# Fitting a minibinder to a Streptomyces TetR family domain

This site asks a binder to cover nonpolar patches on helices while accommodating the charged side chains and loops around them. Burying hydrocarbon is generally favorable, but stripping water from a charge is costly unless a partner takes its place. The target is a TetR family transcriptional regulator C-terminal domain-containing protein from Streptomyces, and the binder is a 79-residue miniprotein.

Target sequence: MARDAGMDTPESCAHHLAFLCTDLTDPQLYERALAVHRARRRAIEALLTEAADAGELRAGTDAAALAGTVQAITAGAGLCWAVERRGGLAERLRRELDAVLREYGFTDADGTRPDFAAHWAKSPEEEHGPLGDPL

Starting binder: MKIKLTDKNGKEYFLERAKYSTLMDARILKVLLEENGEITKEDIKFIFRSGFGLEIENLTEEQFQKIKEFFEKKIEELN

Predicted structure:
């Protein structure tokens, strides 16, 4: 019987949220949670800086400030998904991220750009084990 | 090659079969590596706790090295 890890299902995401609640209330776990939170912010900022350097964001975009907004959006998308238990996380993330990044000129005009949401969730085409159906 | 993980209840998971992408986890670990000079077992345990909702206990040295190599490869792919 296969079991999901991480945010593969809304239930797995709910487990992640329960661990976060515990982490935030224990002083030693909180210190580690804060360090990871900060590292996530910097990782998102690096992604946004790469996009800005590639001309994919409006000139003058403050990548550091936008990283904080993106971090909040992705956390909220996961929470809402765990509560609602409908649809896929990847589609929700794409919808939410597209909405906010569009305000900063984010474009996929050449069609070769990787999906920004892919850093949090695999696309349906990338979801994978061998997809053998019995014939 | 698949990386198999076993939680404290004996349930088995395959890291590469998860629908959750490990790319953001790799980027987080890259930041921690740059700040601390190493990726530790505690870093890995926390990533699984916070990213996968999975509490892994008794992480063996062999499992740690395999997971570390998986993420180091991902980090190289980010460059």
């Amino acid at each position: 019987m296969a079991r999901d890890a991480g945010m593969d299902t809304p239930e797995s995401c709910a487990h992640h949220l329960a661990f976060l609640c515990t982490d935030l209330t224990d002083p030693q776990l909180y210190e580690r949670a804060l360090a990871v939170h900060r590292a996530r912010r910097r990782a998102i900022e690096a992604l946004l800086t790469e996009a800005a350097d590639a001309g994919e964001l409006r000139a003058g975009t403050d990548a550091a400030a936008l990283a904080g907004t993106v971090q909040a959006i992705t956390a909220g998308a996961g929470l809402c998904w765990a509560v609602e238990r409908r649809g896929g996380l990847a589609e929700r993330l794409r919808r939410e991220l597209d909405a906010v990044l569009r305000e900063y000129g984010f474009t996929d005009a050449d069609g070769t750009r990787p999906d920004f949401a892919a850093h949090w969730a695999k696309s349906p085409e990338e979801e994978h084990g061998p997809l053998g159906d019995p014939l | 090659m698949k990386i198999k993980l076993t939680d404290k209840n004996g349930k088995e998971y395959f890291l590469e079969r998860a629908k959750y992408s490990t790319l953001m986890d790799a980027r987080i670990l890259k930041v921690l590596l740059e700040e601390n000079g190493e990726i530790t077992k505690e870093d890995i345990k926390f990533i699984f706790r916070s990213g996968f909702g999975l509490e892994i206990e008794n992480l063996t040295e062999e499992q740690f090295q395999k997971i570390k190599e998986f993420f180091e490869k991902k980090i190289e792919e980010l460059n």

All structures and binding effects here are predictions, not experimental findings. Each mutant is built on and compared with the reference, the best design so far, which is initially the starting binder. Swaps always refer to the binder.

## 1. Tyr13Arg and Leu32Glu

This mutant is predicted to perform far worse than the reference. On strand 2, Tyr13 lies against target Arg3, Asp4 and Ala5, whereas arginine finds no lasting partner. On helix 1, glutamate loosens the contact that Leu32 makes with target Ala39, and the binder shifts. Both swaps replace packing with a charge, so either could be responsible.

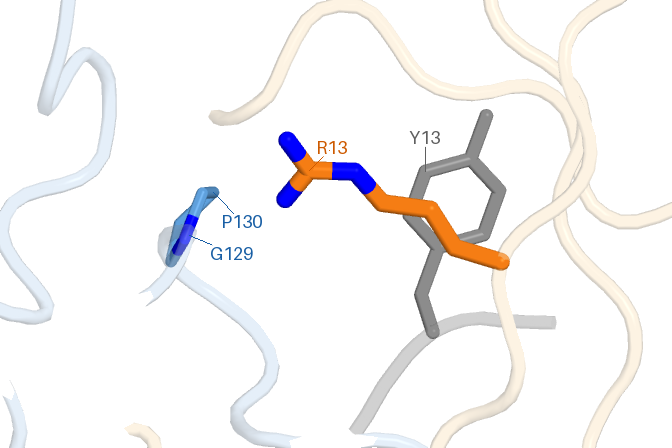
Tyr13Arg near target Gly129 and Pro130, with the old binder laid onto the new pose, the old side chain gray, the new one orange and target residues blue. Throughout, dashed lines are the polar contacts of just the one model drawn; the text counts only contacts that most of the models share.

## 2. Arg27Pro and Phe46Tyr

With these swaps in the binder, predicted affinity falls sharply. Arg27 rests on target Leu47 and pairs with target Glu50. Proline loses both and, lacking a backbone NH, may also disturb helix 1. On helix 2, tyrosine keeps the packing of Phe46 and adds a hydrogen bond to target Asp23, making proline the likelier cause.

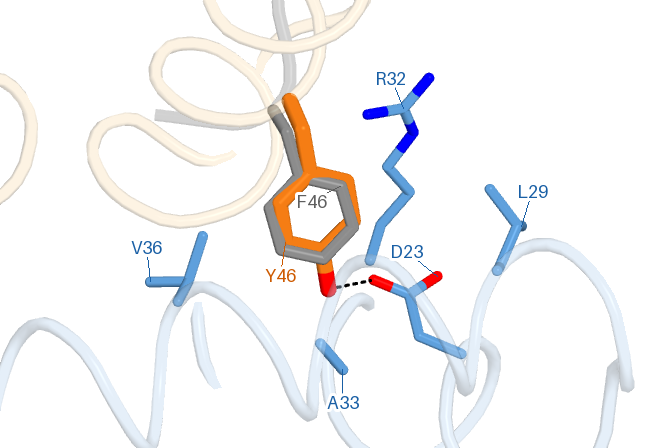
Phe46Tyr among target Asp23, Leu29, Arg32, Ala33 and Val36.

## 3. Lys11Arg and Phe46Val

This mutant's affinity is estimated to be close to that of the reference, which stays in place. Binder position 11 no longer holds a positive charge beside target Arg3. Valine still meets target Arg32 and Val36 but misses Asp23 and Ala33. Reduced repulsion might offset reduced packing, although the binder also moves.

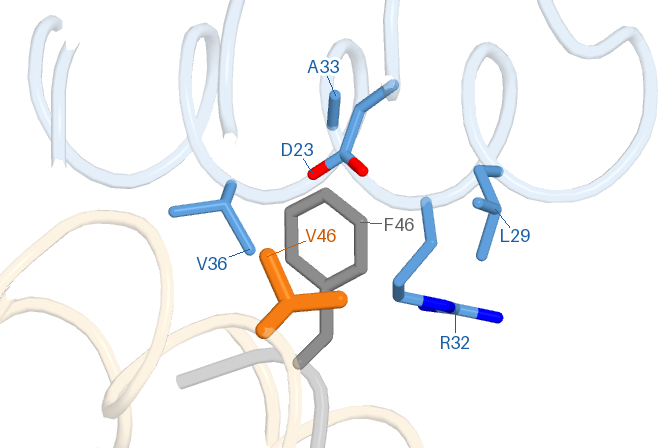
Phe46Val beside target Asp23, Arg32, Ala33 and Val36.

## 4. Asn9Asp and Ala18Ile

Set against the reference, this pair is computed to be better, and both swaps carry forward. Asp9 accepts a hydrogen bond from target His15, where asparagine has no steady contact. Ile18 trades a backbone hydrogen bond to target Lys122 for nonpolar contact with target Ala5 and Met7 as the binder resettles. Either loop swap could supply the gain.

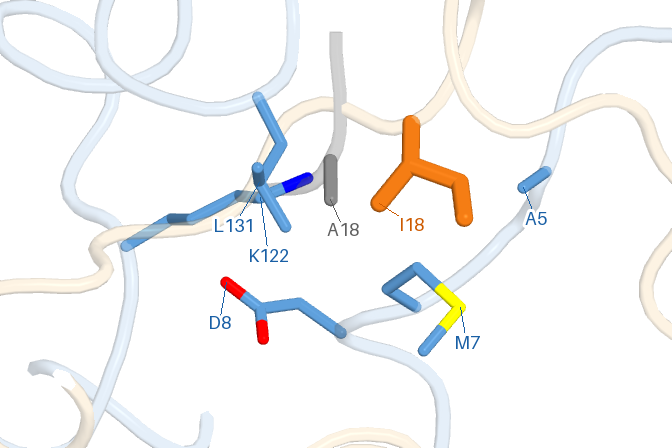
Ala18Ile with target Ala5, Met7 and Lys122.

## 5. Arg49Asp

Calculations indicate that Arg49Asp disfavors complex formation, so it is dropped. On helix 2, Arg49 lies along target Phe19, forms a salt bridge with target Asp23 and makes a backbone hydrogen bond to target His16. Aspartate only grazes His16 and Phe19. It probably lacks the reach and has the opposite charge to the one this patch prefers.

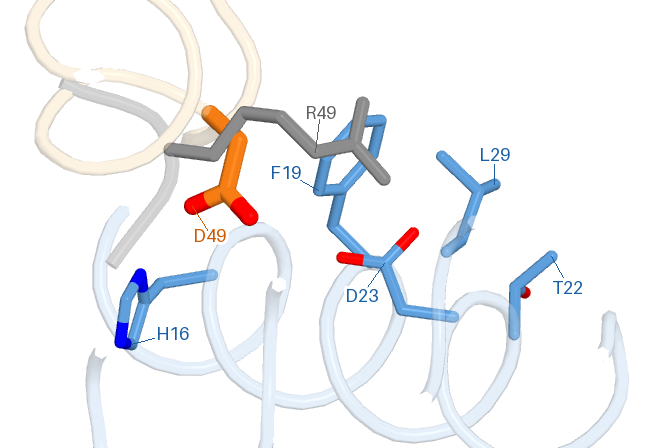
Arg49Asp facing target His16, Phe19 and Asp23.

## 6. Thr22Ser

The binding prediction for Thr22Ser is a gain, and this mutant becomes the reference. In the loop before helix 1, threonine makes no persistent contact, while serine settles against target Lys122. Binder Phe52 also gains packing against target Gly6. Removing a methyl group while keeping the hydroxyl may let the loop fit more closely.

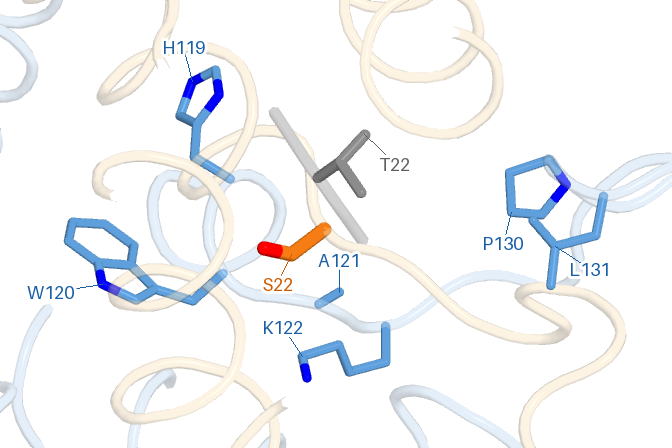
Thr22Ser near target His119, Trp120, Ala121 and Lys122.

## 7. Leu15Gly and Ser22Asp

In the model, this mutant performs much worse than the reference. Glycine removes the contact between Leu15 and target Ala5, and may destabilize strand 2. Asp22 loses serine's contact with target Lys122 and forms no salt bridge in return. A nearby opposite charge does not guarantee a pair.

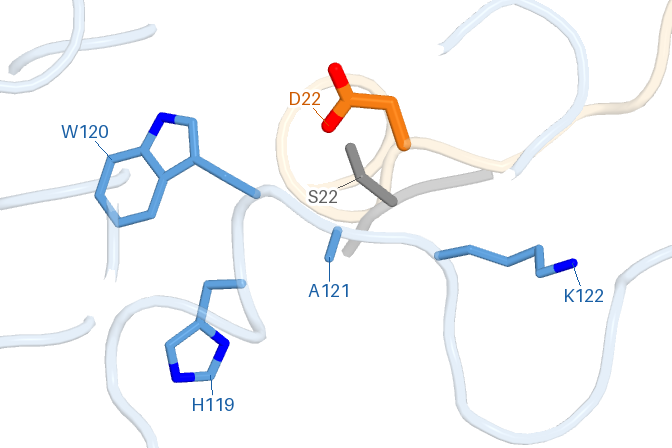
Ser22Asp beside target His119, Trp120, Ala121 and Lys122.

## 8. Arg17Val and Met24Phe

When these swaps go in, expected affinity drops steeply. On helix 1, Met24 nestles against target Ile44, His119 and Trp120, with a backbone hydrogen bond to His119. Phenylalanine touches more of the target, but that bond disappears and the binder shifts, perhaps to accommodate the rigid ring. Val17 also loses the faint contacts of the loop arginine.

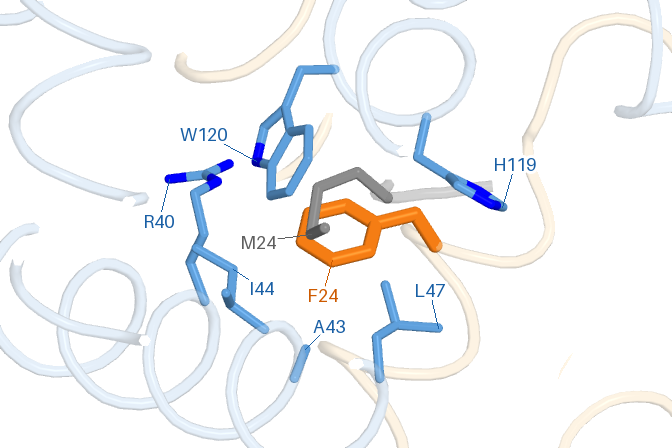
Met24Phe among target Arg40, Ala43, Ile44, Leu47, His119 and Trp120.

## 9. Phe14Leu and Asp43Glu

Estimated affinity is far below that of the reference. On helix 2, Asp43 forms a salt bridge with target Arg32 that glutamate fails to keep, suggesting that length matters as well as charge. Binder position 14 has only marginal target contact either way, so any cost there may arise within the binder's sheet.

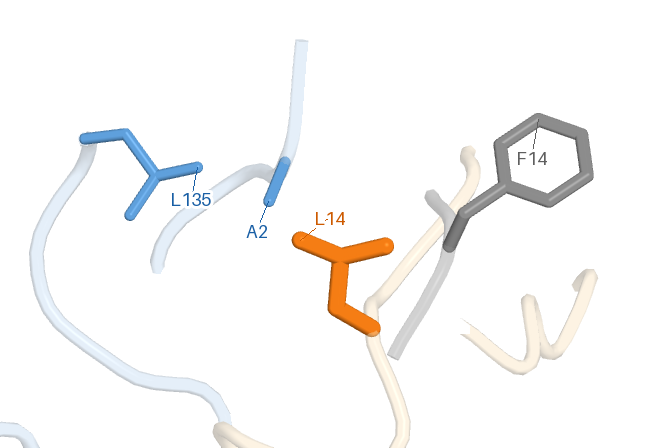
Phe14Leu near target Ala2 and Leu135, with the old binder laid onto the new pose.

## 10. Glu35Met and Ile67Ala

The computed comparison puts this mutant far behind the reference. Methionine cannot replace the salt bridge from Glu35 on helix 1 to target Arg42. On helix 3, alanine scarcely reaches target Pro130, which Ile67 leans on. An ionic contact and a nonpolar one go together, so their costs cannot be separated.

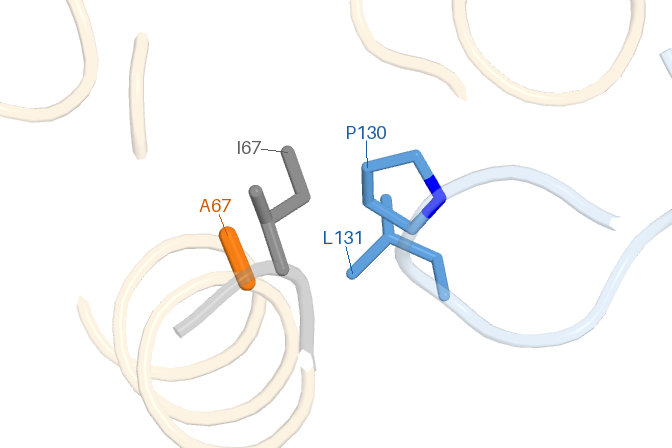
Ile67Ala next to target Pro130 and Leu131.

## 11. Leu23Lys and Phe46Met

Calculations indicate that these swaps favor complex formation, and both join the reference. Lys23, like leucine, only brushes target His119 and Ala121. Met46 keeps target Arg32, Ala33 and Val36 but releases Asp23 and Leu29. Binder Glu42 now meets target Arg32 as binder Asp43 loses its salt bridge, and binder Lys74 packs against target Glu125. Flexible methionine may ease this rearrangement, or lysine may suit an exposed position.

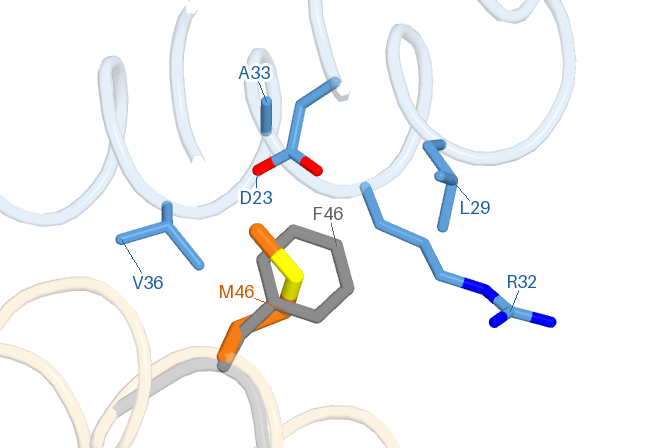
Phe46Met among target Asp23, Leu29, Arg32, Ala33 and Val36.

## 12. Ile18Ala

The predicted result of Ile18Ala is a loss, so isoleucine stays. In this reference Ile18 hardly touches the target, and neither does alanine, so direct contacts explain little. Binder Phe70 and Lys74 lose their packing against target Leu131 and Glu125, respectively, suggesting that the larger residue supports the interface indirectly.

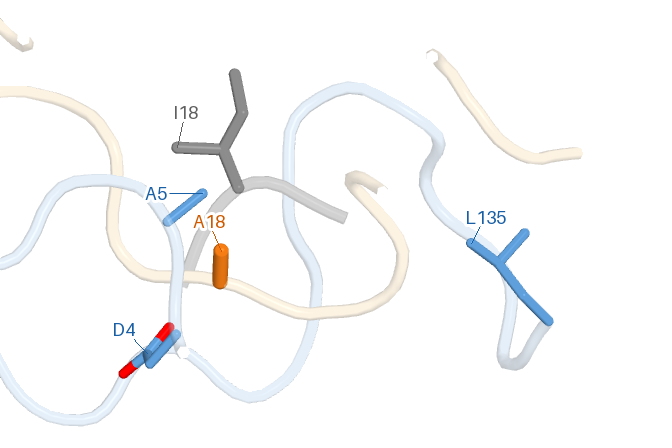
Ile18Ala with target Asp4, Ala5 and Leu135.

## 13. Glu16Tyr and Arg27Ser

This mutant is expected to perform worse than the reference. Binder loop position 16 merely skims the target's C-terminal end with either side chain. Serine loses the contact between Arg27 and target Leu47, the clearer change, probably because it lacks arginine's long hydrocarbon stem.

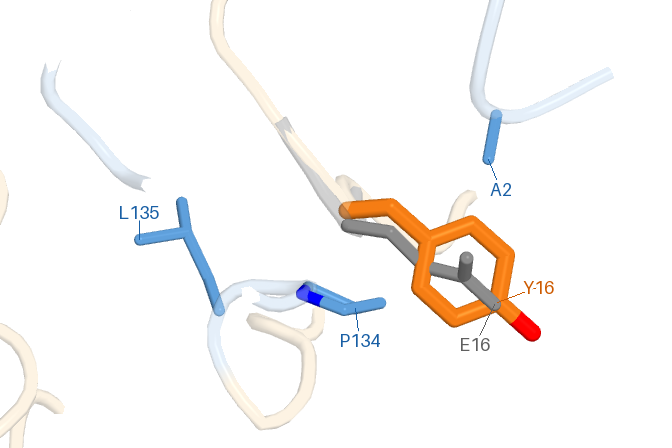
Glu16Tyr near target Ala2, Pro134 and Leu135.

## 14. Glu42His and Lys74Arg

With this pair in place, modelled affinity falls a long way. His42 still lies against target Arg32 but no longer offers a negative charge. On helix 3, Arg74 loses lysine's packing and salt bridge with target Glu125 despite keeping its charge. The binder shifts, and its Asp7 and Lys8 lose their packing against target His15.

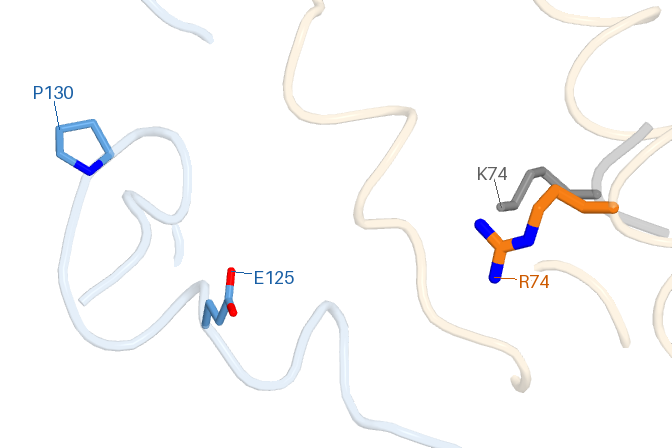
Lys74Arg with target Glu125 and Pro130.

## 15. Arg27Glu and Lys66Ala

This mutant's affinity is estimated to be much lower than that of the reference. Glu27 keeps little contact with target Leu47 and may be repelled by target Glu50. Ala66 removes light contacts between helix 3 and target Leu131 and Leu135. As the binder moves, its Tyr20 also leaves target Gly6 and Met7.

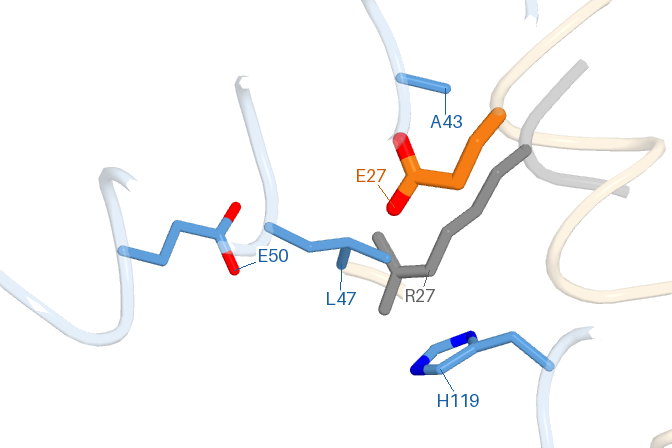
Arg27Glu facing target Ala43, Leu47, Glu50 and His119.

## 16. Leu32Val and Glu35Lys

Compared with the reference, this pair comes out far worse in the prediction. Valine is shorter than leucine and barely reaches target Ala39. Lys35 loses the salt bridge to target Arg42 and finds no other partner, plausibly because the two positive charges repel.

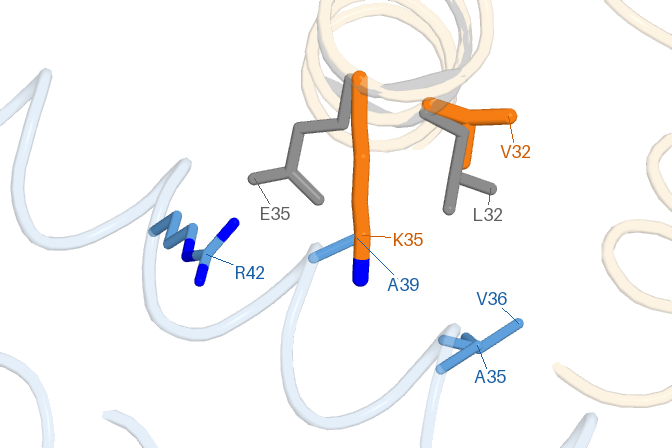
Leu32Val and Glu35Lys opposite target Ala35, Val36, Ala39 and Arg42.

## 17. Ser22Ile

Calculations indicate that Ser22Ile makes complex formation less favorable. Serine fits against target Trp120 and Lys122, while isoleucine only grazes target Ala121. Threonine also trails serine here, which suggests that this loop has little room for a side chain branched next to the backbone.

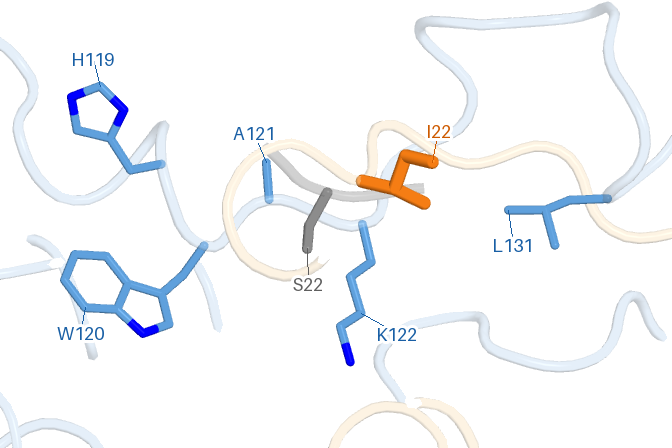
Ser22Ile beside target Trp120, Ala121 and Lys122.

## 18. Leu32Val and Glu35Tyr

The binding prediction for this pair is a loss, and the reference stands. Val32 again has little contact with target Ala39. Tyr35 lies against target Arg42 but cannot supply glutamate's salt bridge. The setback is smaller than in mutant 16, which shares Leu32Val, suggesting that a neutral ring is tolerated better here than a positive charge.

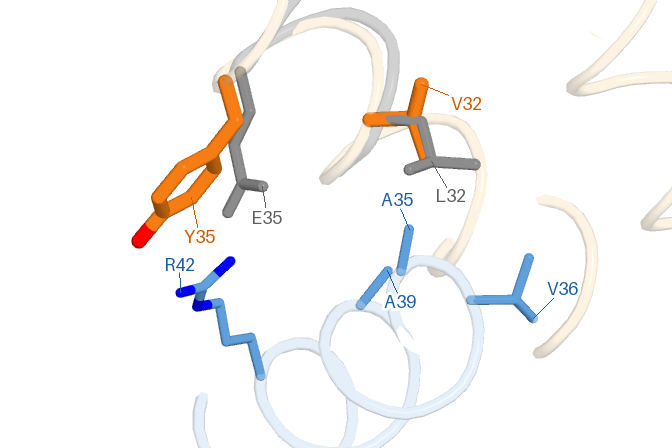
Leu32Val and Glu35Tyr opposite target Ala35, Val36, Ala39 and Arg42.

## What this target wants

The best design is mutant 11, which carries Asn9Asp, Ala18Ile, Thr22Ser, Leu23Lys and Phe46Met. It is predicted to bind far better than the starting binder, and its interface is modelled with confidence.

Final binder: MKIKLTDKDGKEYFLERIKYSSKMDARILKVLLEENGEITKEDIKMIFRSGFGLEIENLTEEQFQKIKEFFEKKIEELN

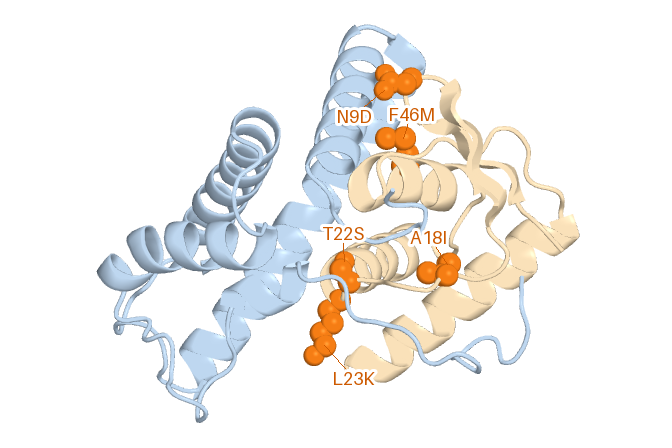
The final complex, with the target pale blue, the binder pale orange and side chains that differ from the start as orange spheres.

Along binder helix 1, the predictions favor flexible Met24 against target Ile44, His119 and Trp120, long Arg27 over target Leu47, and Leu32 on target Ala39. On helix 2, they accept several nonpolar side chains at position 46, with methionine in the best design. Around this packing they favor matched polar partners: binder Arg49 with target Asp23, binder Glu35 with target Arg42, binder Lys74 with target Glu125, and binder Asp9 with target His15.

Single swaps give the firmest support, pointing to a long cation at binder position 49, small serine at 22 and isoleucine over alanine at 18. The other preferences are inferred from paired swaps. The predictions argue against reversing salt-bridge charges, branching at 22, a ring at 24, and shortening or adding negative charge at 27 or 32. Even swaps that preserve charge can break a modelled salt bridge when the reach changes.